# Fitting a minibinder to a DUF559 domain

The binding site on this bacterial DUF559 domain-containing protein posed a mixed chemical problem. Aliphatic and aromatic side chains lay among charged ones, spread over helices, loops and a strand. A binder had to cover the greasy surface without leaving polar groups buried and unpaired.

Target sequence: MKEVDKSTLRQRAKQLRQQSTDAEKHLWYYLRAKRLGYKFKRQVPIGTYIVDFVCLEKRLIIELDGGQHLESKKYDIARTTWLNAHGFKVLRFWNHDVLQQTTSVLEVIMQGLTEPNIENKCGIS

Starting minibinder, 84 residues: MTRYRLTLRADGIEASTIIPVFEKRDGRWIAYFSNTLPLMQFGPSPSQLQIGPSEEAALRRLRRRLRRLRRRYPDLEIEIERLN

Modelled complex:
Amino acid sequence: MKEVDKSTLRQRAKQLRQQSTDAEKHLWYYLRAKRLGYKFKRQVPIGTYIVDFVCLEKRLIIELDGGQHLESKKYDIARTTWLNAHGFKVLRFWNHDVLQQTTSVLEVIMQGLTEPNIENKCGIS
Amino acid sequence: MTRYRLTLRADGIEASTIIPVFEKRDGRWIAYFSNTLPLMQFGPSPSQLQIGPSEEAALRRLRRRLRRLRRRYPDLEIEIERLN
């Protein structure tokens, strides 16, 4: 029902996966091995969703977005709704921002890792 | 850092999120959405950051990106209110 599995859709998905793979590899280089001071994992199942990157300690999810309509808008909304409801902060970046404005992306990520949020301001008790 | 509340209203839907704005080490400014979930009601996932040479410029660029939603919601109201 939500999935329209046509040959054209599969071709577009393959193209977007390639572009996402480039941006994903690029960002992972900066996140891996606690290079920002926090442990990140990639392609992690959380609930019924697989997220691009997550820091479980800070409950921070990072998603890369190619801007295409390979997934329905309703699926994206349901995904983020569920993740936020389960205590995760979700940061989304365009693939081109990850590739062309990497330092700025990393600064936003660092802000998200160190910025208190509703669940974190009481979490030190 | 300065925080703003973004509120979008159209077609009986209202959504809000926070926009932190801060200065980078190189003197440029970043404005970003703290949570994109409320905004997704109005369209595809927006890019979460904008950069400008000043706080005002970063916010202006962010507002300009949000105005693209008026292609689908011609009467969209965009309100940005400083919180601190």
């Amino acid at each position: 029902m939500k999935e329209v599995d046509k040959s054209t859709l599969r071709q577009r998905a393959k193209q977007l996966r390639q572009q996402s793979t480039d941006a994903e590899k690029h960002l992972w280089y900066y996140l891996r091995a606690k290079r920002l001071g926090y442990k990140f994992k990639r392609q992690v199942p959380i609930g019924t969703y697989i997220v691009d990157f997550v820091c479980l300690e800070k409950r921070l999810i990072i998603e890369l977005d190619g801007g295409q309509h390979l997934e329905s808008k309703k699926y994206d909304i349901a995904r983020t709704t569920w993740l936020n409801a389960h205590g995760f902060k979700v940061l989304r970046f365009w693939n081109h921002d990850v590739l062309q404005q990497t330092t700025s992306v990393l600064e936003v990520i660092m802000q998200g890792l160190t910025e208190p949020n509703i669940e974190n301001k009481c979490g030190i008790s | 850092m300065t925080r703003y509340r973004l509120t979008l209203r159209a077609d009986g839907i209202e959504a809000s999120t926070i926009i932190p704005v801060f200065e980078k080490r190189d003197g440029r400014w970043i404005a970003y959405f703290s949570n994109t979930l409320p905004l997704m009601q109005f369209g595809p996932s927006p890019s979460q950051l904008q950069i400008g040479p000043s706080e005002e410029a970063a916010l202006r660029r962010l507002r300009r990106r949000l105005r693209r939603l008026r292609r689908r919601y011609p009467d969209l109201e965009i309100e940005i209110e400083r919180l601190n």

All structures and binding effects described here were computed, and none was tested by experiment. Each mutant was built from, and compared with, the best design so far, called the baseline.

## The helical face and the adjoining strand

Upon Y32E, the complex was predicted to form less readily. The binder's loop tyrosine had rested against target V108, whereas the mutant could not be placed reliably. A charged carboxylate was probably a poor substitute for a ring beside valine.

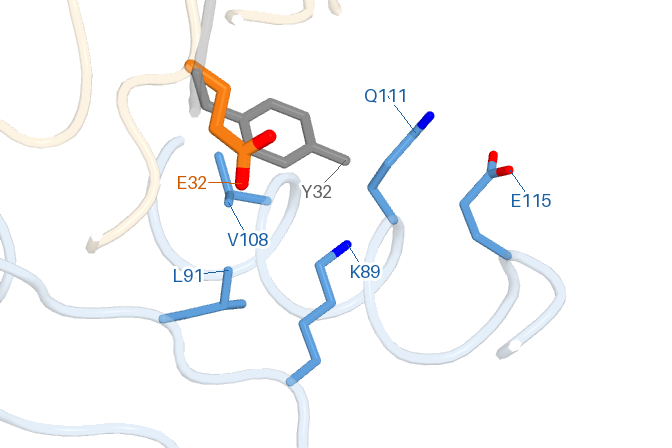
Y32E beside target L91, V108 and E115, with the old side chain gray, the new one orange and target residues blue. Only one of the repeated predictions is pictured each time, with dashes for its possible hydrogen bonds; some don't hold up in repeat predictions, and the text doesn't count them.

For K24R, Y32F and R65K together, binding was expected to fall. In the baseline, strand residue K24 hydrogen-bonded to target S104 and lay against E107, Y32 met target V108, and helical R65 leaned on target W94. Although each replacement was conservative, no dependable pose emerged, and the loss could not be traced to any one of them.

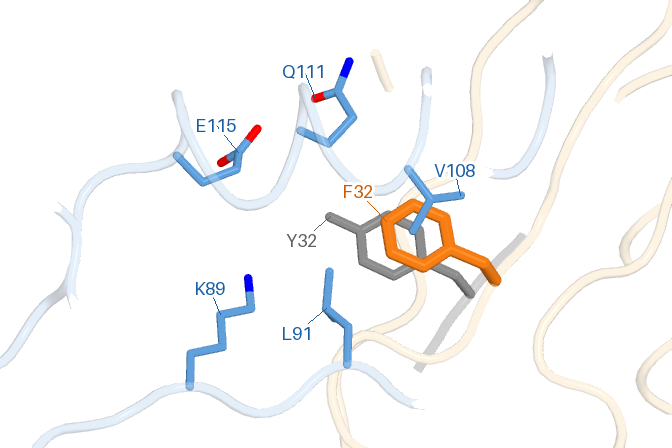
Y32F with target L91, V108 and E115.

Predicted binding after F22V, Y32F and N35Y was reduced. Strand residue F22 had covered target E107, V108 and Q111, sharing the valine with Y32, while loop residue N35 only grazed target N84. The mutant's placement was uncertain, but shrinking F22 may have uncovered part of the target helix.

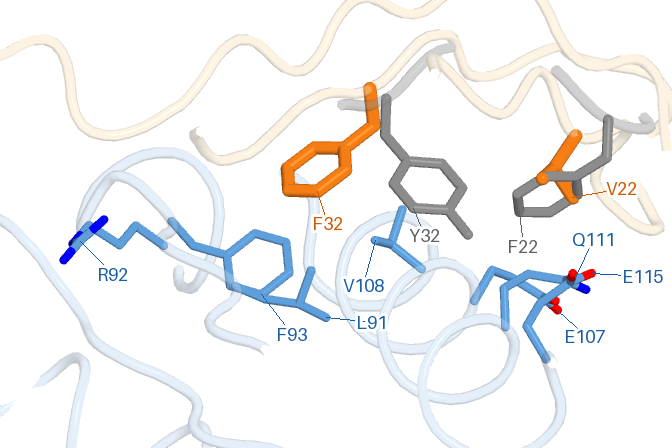
Y32F and F22V with target L91, E107, V108 and Q111.

The pair K24L and Q48R was strongly detrimental to modeled binding. K24 had hydrogen-bonded to target S104, and loop residue Q48 to the backbone of target R92. Leucine could not supply the first bond, and arginine may have been repelled near the second, though there was no trustworthy structure to confirm this.

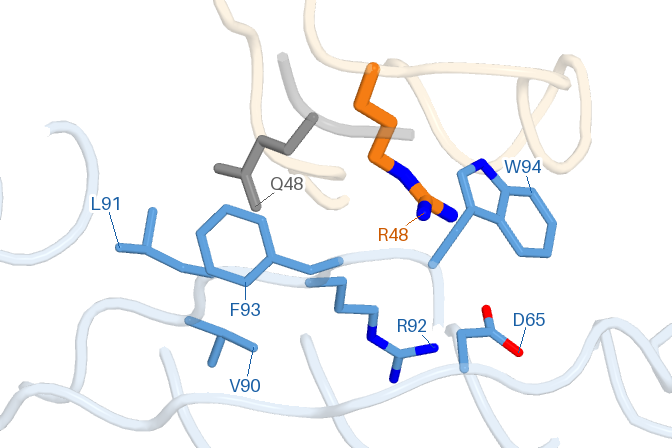
Q48R with target D65, R92 and W94.

The mutant carrying L37A, S45N and Q48G was predicted to bind more strongly than the baseline. In the binder's first helix, L37 had touched target T80, T81 and N84; alanine kept only T80. Loop position 45 still skimmed target R92 and W94 but left D65. G48 exchanged glutamine's hydrogen bond for light contact with target R92, W94 and D97. Elsewhere, binder I51 reached target Q101, and binder L49 left target V108.

Smaller side chains at 37 and 48 may have eased the fit, but no replacement was tested alone. All three entered the baseline.

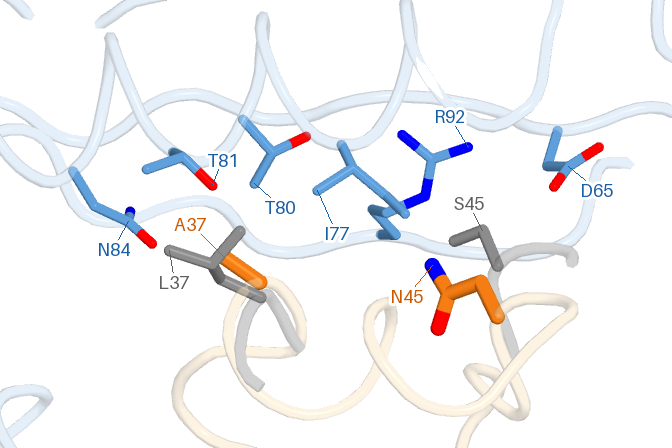
L37A and S45N with target D65, T80, T81, N84 and R92.

## The loop over target R92 and W94

Upon K24H, F42N and N45L, the modeled complex formed far less readily. K24 had supplied the hydrogen bond to target S104, while helical F42 brushed target K73 and N45 brushed target R92 and W94. Histidine may have been too short to keep that bond, but without a credible pose the cause stayed open.

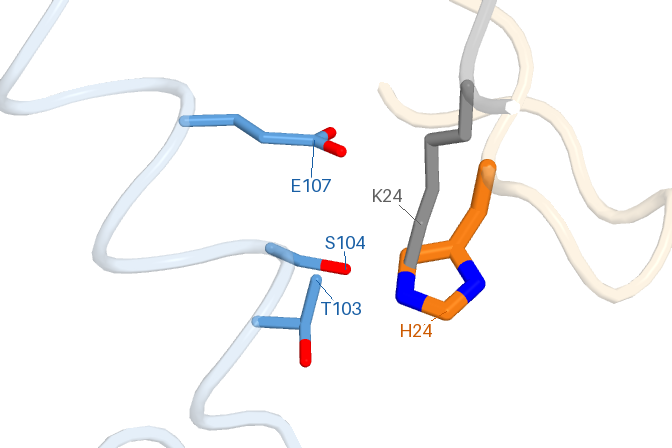
K24H with target T103, S104 and E107.

For N45Y, G48K and E77T, binding was expected to fall sharply. Binder N45 and G48 had lain lightly against target R92 and W94, and binder E77, on a strand, had no lasting partner. The mutant found no reliable placement. Like Q48R, G48K introduced positive charge near target R92, a plausible liability.

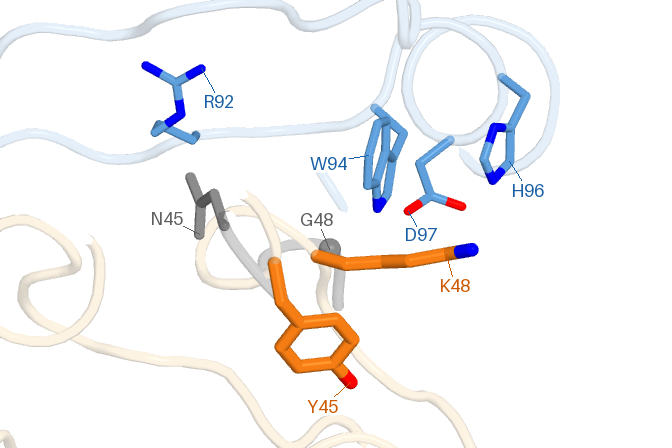
N45Y and G48K laid onto the earlier design's pose, with target R92, W94, H96 and D97.

Predicted binding after S47A was improved. The loop serine had contacted target R92 and hydrogen-bonded through its backbone to W94, and alanine nestled against both. Binder G48 gained a backbone-to-backbone hydrogen bond with target R92, while A37 traded packing against target T80 for a hydrogen bond from its own backbone. Removing the hydroxyl apparently let the loop settle against the target strand. S47A was carried forward.

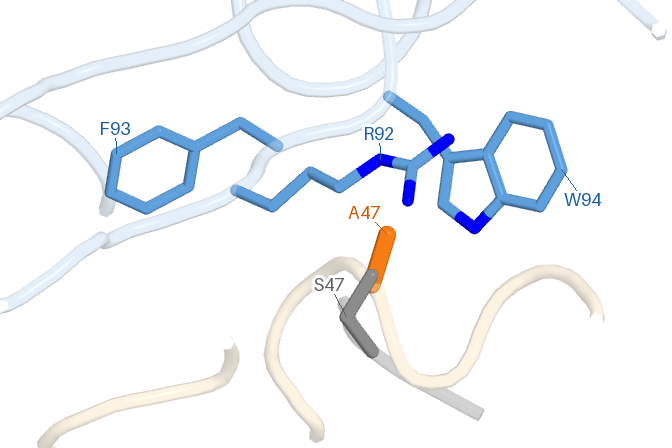
S47A with target R92, F93 and W94.

## The charged patch and the strand edge

Together, F22S, M40R and R65Q were highly detrimental to predicted binding. Serine lost F22's contacts with target E107, V108 and Q111, while position 65 still just reached target W94. Helical M40 had lain against target R92; arginine formed salt bridges with target E63 and D76 but also approached the positive R79 and R92. Repulsion, lost aromatic packing or both may have outweighed the new bridges.

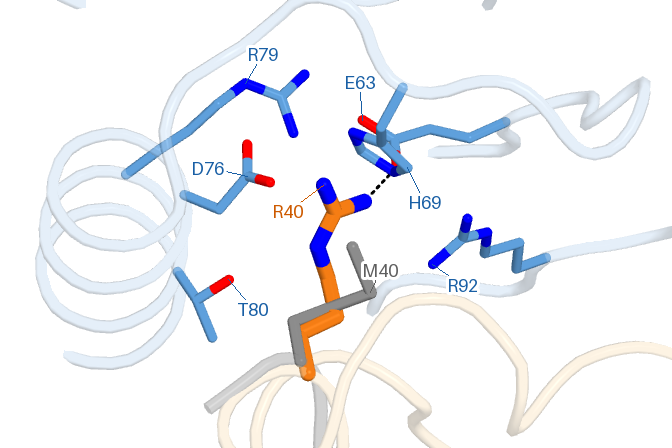
M40R with target E63, D76, R79 and R92.

The G43R and N45H mutant had much weaker computed binding than the baseline. Loop residue G43 had made no persistent contact, whereas arginine met target K73 and formed a salt bridge with D76. Position 45 moved from target W94 to R92. The binder shifted, and its N35 and T36 lost hydrogen bonds to the backbone of target V90, which a new salt bridge seemingly could not repay.

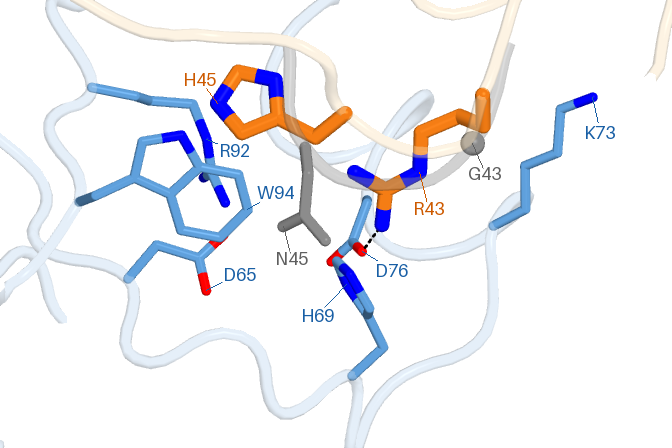
N45H and G43R with target K73, D76, R92 and W94.

Upon M1N and N35Y, the complex was predicted to form less readily. The binder's first residue loosened its contact with target Q111. N35 had touched target K89 and hydrogen-bonded to the V90 backbone, but tyrosine merely grazed target R92. In the shifted pose, binder Y32 gained contacts with target R92 and F93, while T36 lost its bonds to target V90 and R3 its salt bridge to target E115. The compact amide probably suited the strand edge better than a ring.

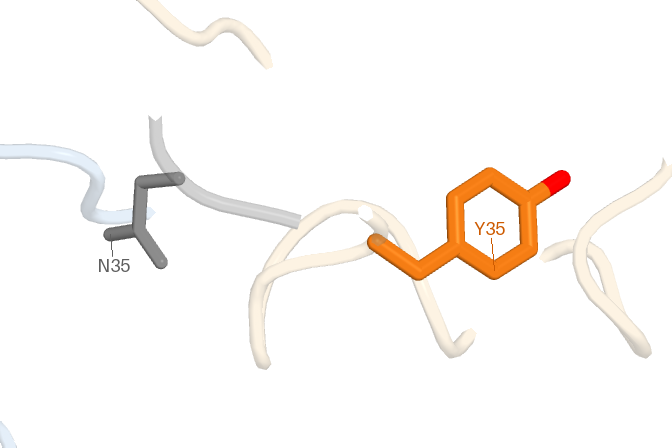
N35Y with the old binder laid onto the new pose and no target residue close enough to draw.

For Y32S and Y73E, binding was expected to drop steeply. Y32 had spanned target L91 and V108, but serine reached only V108. Binder loop position 73 had no stable target contact in either form. The pose moved and hydrogen bonds to target V90 were again lost, suggesting that the ring at 32 helped position the binder, although Y73E could also have contributed.

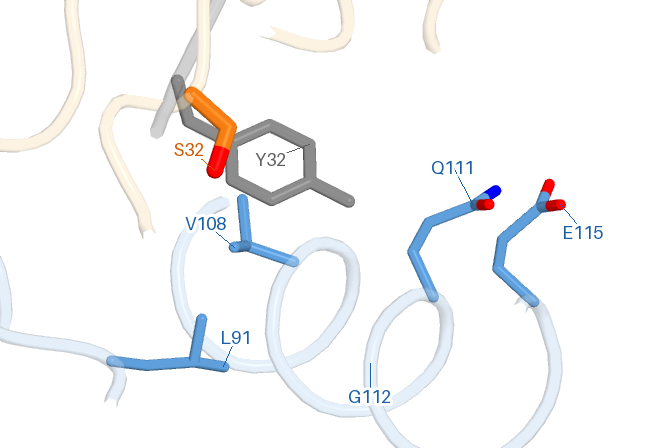
Y32S with target L91, V108 and E115.

Modeled binding after A47W was reduced. Alanine had fitted against target R92 and W94, whereas tryptophan scarcely met W94, and binder G48 lost its backbone bond with target R92. Alanine had thus outperformed both a polar and a bulky residue, implying a snug, nonpolar fit.

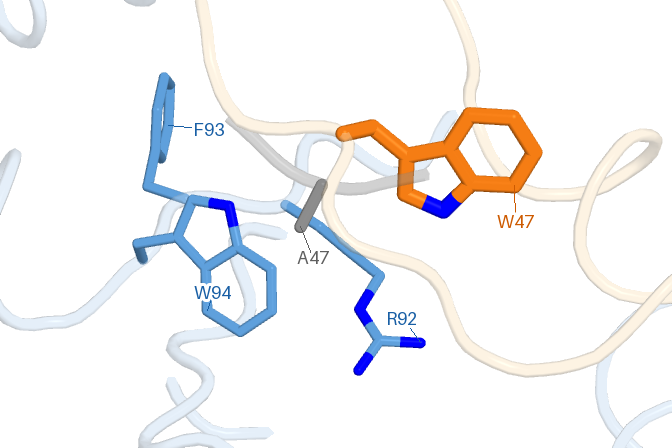
A47W with target R92, F93 and W94.

## The binder's first helix and its neighbors

T36A with Q50Y was beneficial for predicted binding. At helical position 36, alanine kept the backbone-to-backbone bond with target V90 but gave up threonine's side-chain bond to V90 and its contact with target R92. Strand position 50 had no regular target partner before or after, although neighboring L49 regained target V108. The contacts did not clearly explain the gain or show which replacement produced it. Both joined the baseline.

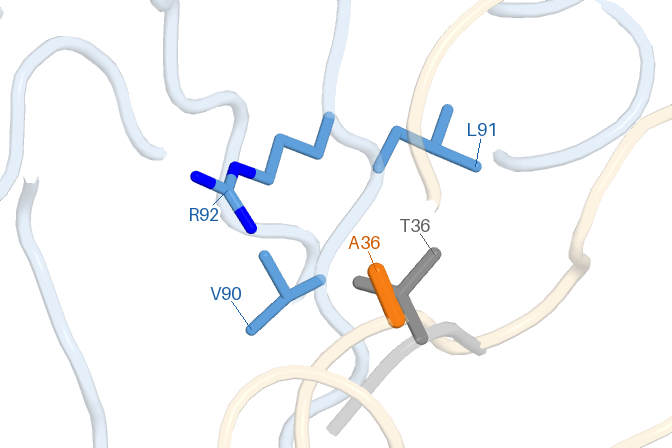
T36A with target V90, L91 and R92.

The A36W, M40E and I51N mutant was predicted to bind far more weakly than the baseline. A36 had paired with the backbone of target V90, and strand residue I51 had touched target Q101. M40 had lain among target K73, Y75 and R92, sharing a backbone hydrogen bond with Y75. No convincing pose remained, so crowding at 36 and lost nonpolar packing at 40 and 51 were only possible causes.

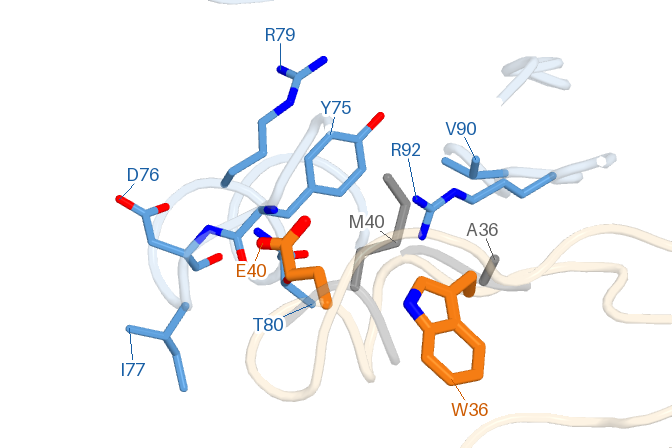
M40E and A36W laid onto the earlier design's pose, with target Y75, D76, V90 and R92.

Upon P44Q, the modeled complex formed about as readily. The loop proline had only skimmed target S72 and R92, and glutamine made no sustained contact, so this side chain seemed to contribute little. The baseline kept proline.

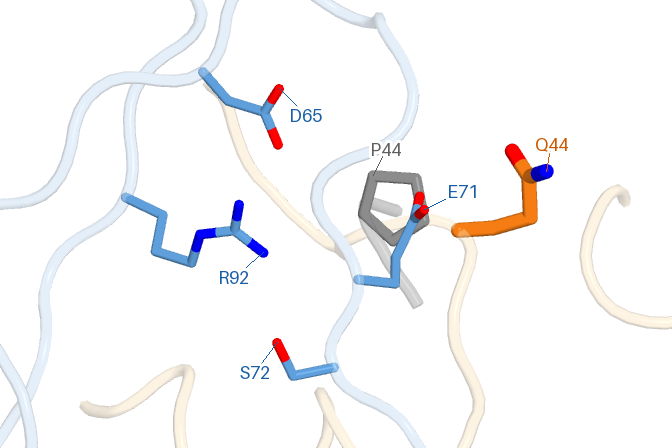
P44Q with target D65, E71, S72 and R92.

For Q41Y and P46S, binding was expected to fall markedly. Helical Q41 had rested on target I77, whereas tyrosine hydrogen-bonded through its backbone to target K73. Loop position 46 lost its faint contact with target R92. The binder shifted, bringing Y32 to target R92 and F93 but breaking the bonds from N35 and A36 to target V90, which may have been the greater cost.

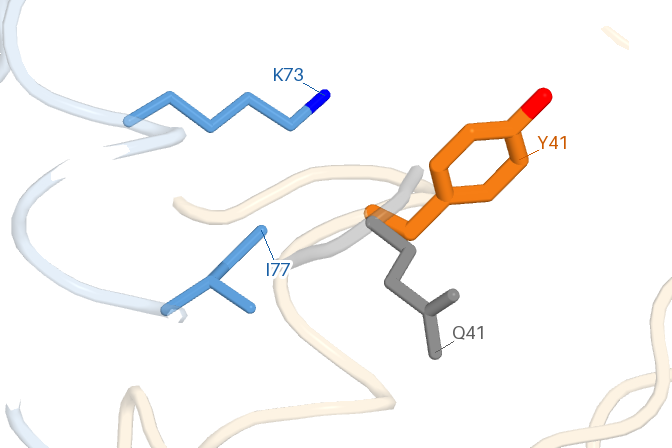
Q41Y with target K73 and I77, the old binder laid onto the new pose.

## The whole interface

The best design combined T36A, L37A, S45N, S47A, Q48G and Q50Y. Its interface was modeled with confidence, and its predicted binding was far better than that of the starting design.

Final sequence: MTRYRLTLRADGIEASTIIPVFEKRDGRWIAYFSNAAPLMQFGPNPAGLYIGPSEEAALRRLRRRLRRLRRRYPDLEIEIERLN

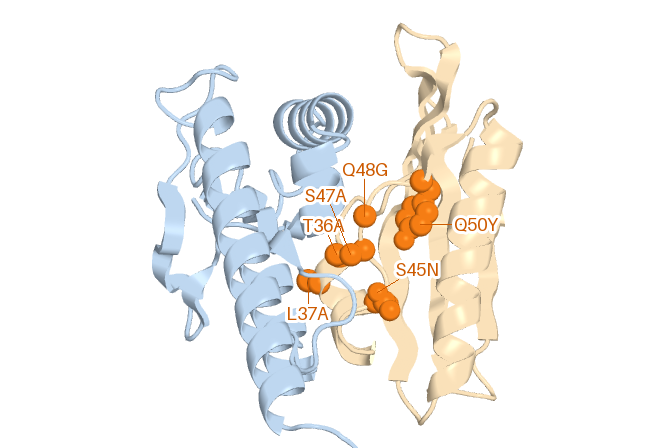
The final complex, with the target pale blue, the binder pale orange and side chains that differ from the start as orange spheres.

The predictions favored a binder that hydrogen-bonded to the target's backbone, through N35 and A36 to target V90, G48 to target R92, and M40 to target Y75. Small residues at binder positions 36, 37, 47 and 48 accompanied this fit, though only alanine at 47 was tested in isolation. On the helical face, the favored design kept aromatic F22 and Y32 and aliphatic L49 around target V108, with K24 donating a hydrogen bond to target S104.

The predictions disfavored glutamate at binder position 32 and tryptophan at 47. Combined replacements argued, less directly, against shrinking F22, placing charge at 40 or positive charge at 48, and putting large rings at 35, 36, 41 or 45. Mutants that gained salt bridges while giving up aromatic packing or the bonds to target V90 were predicted to bind much more weakly.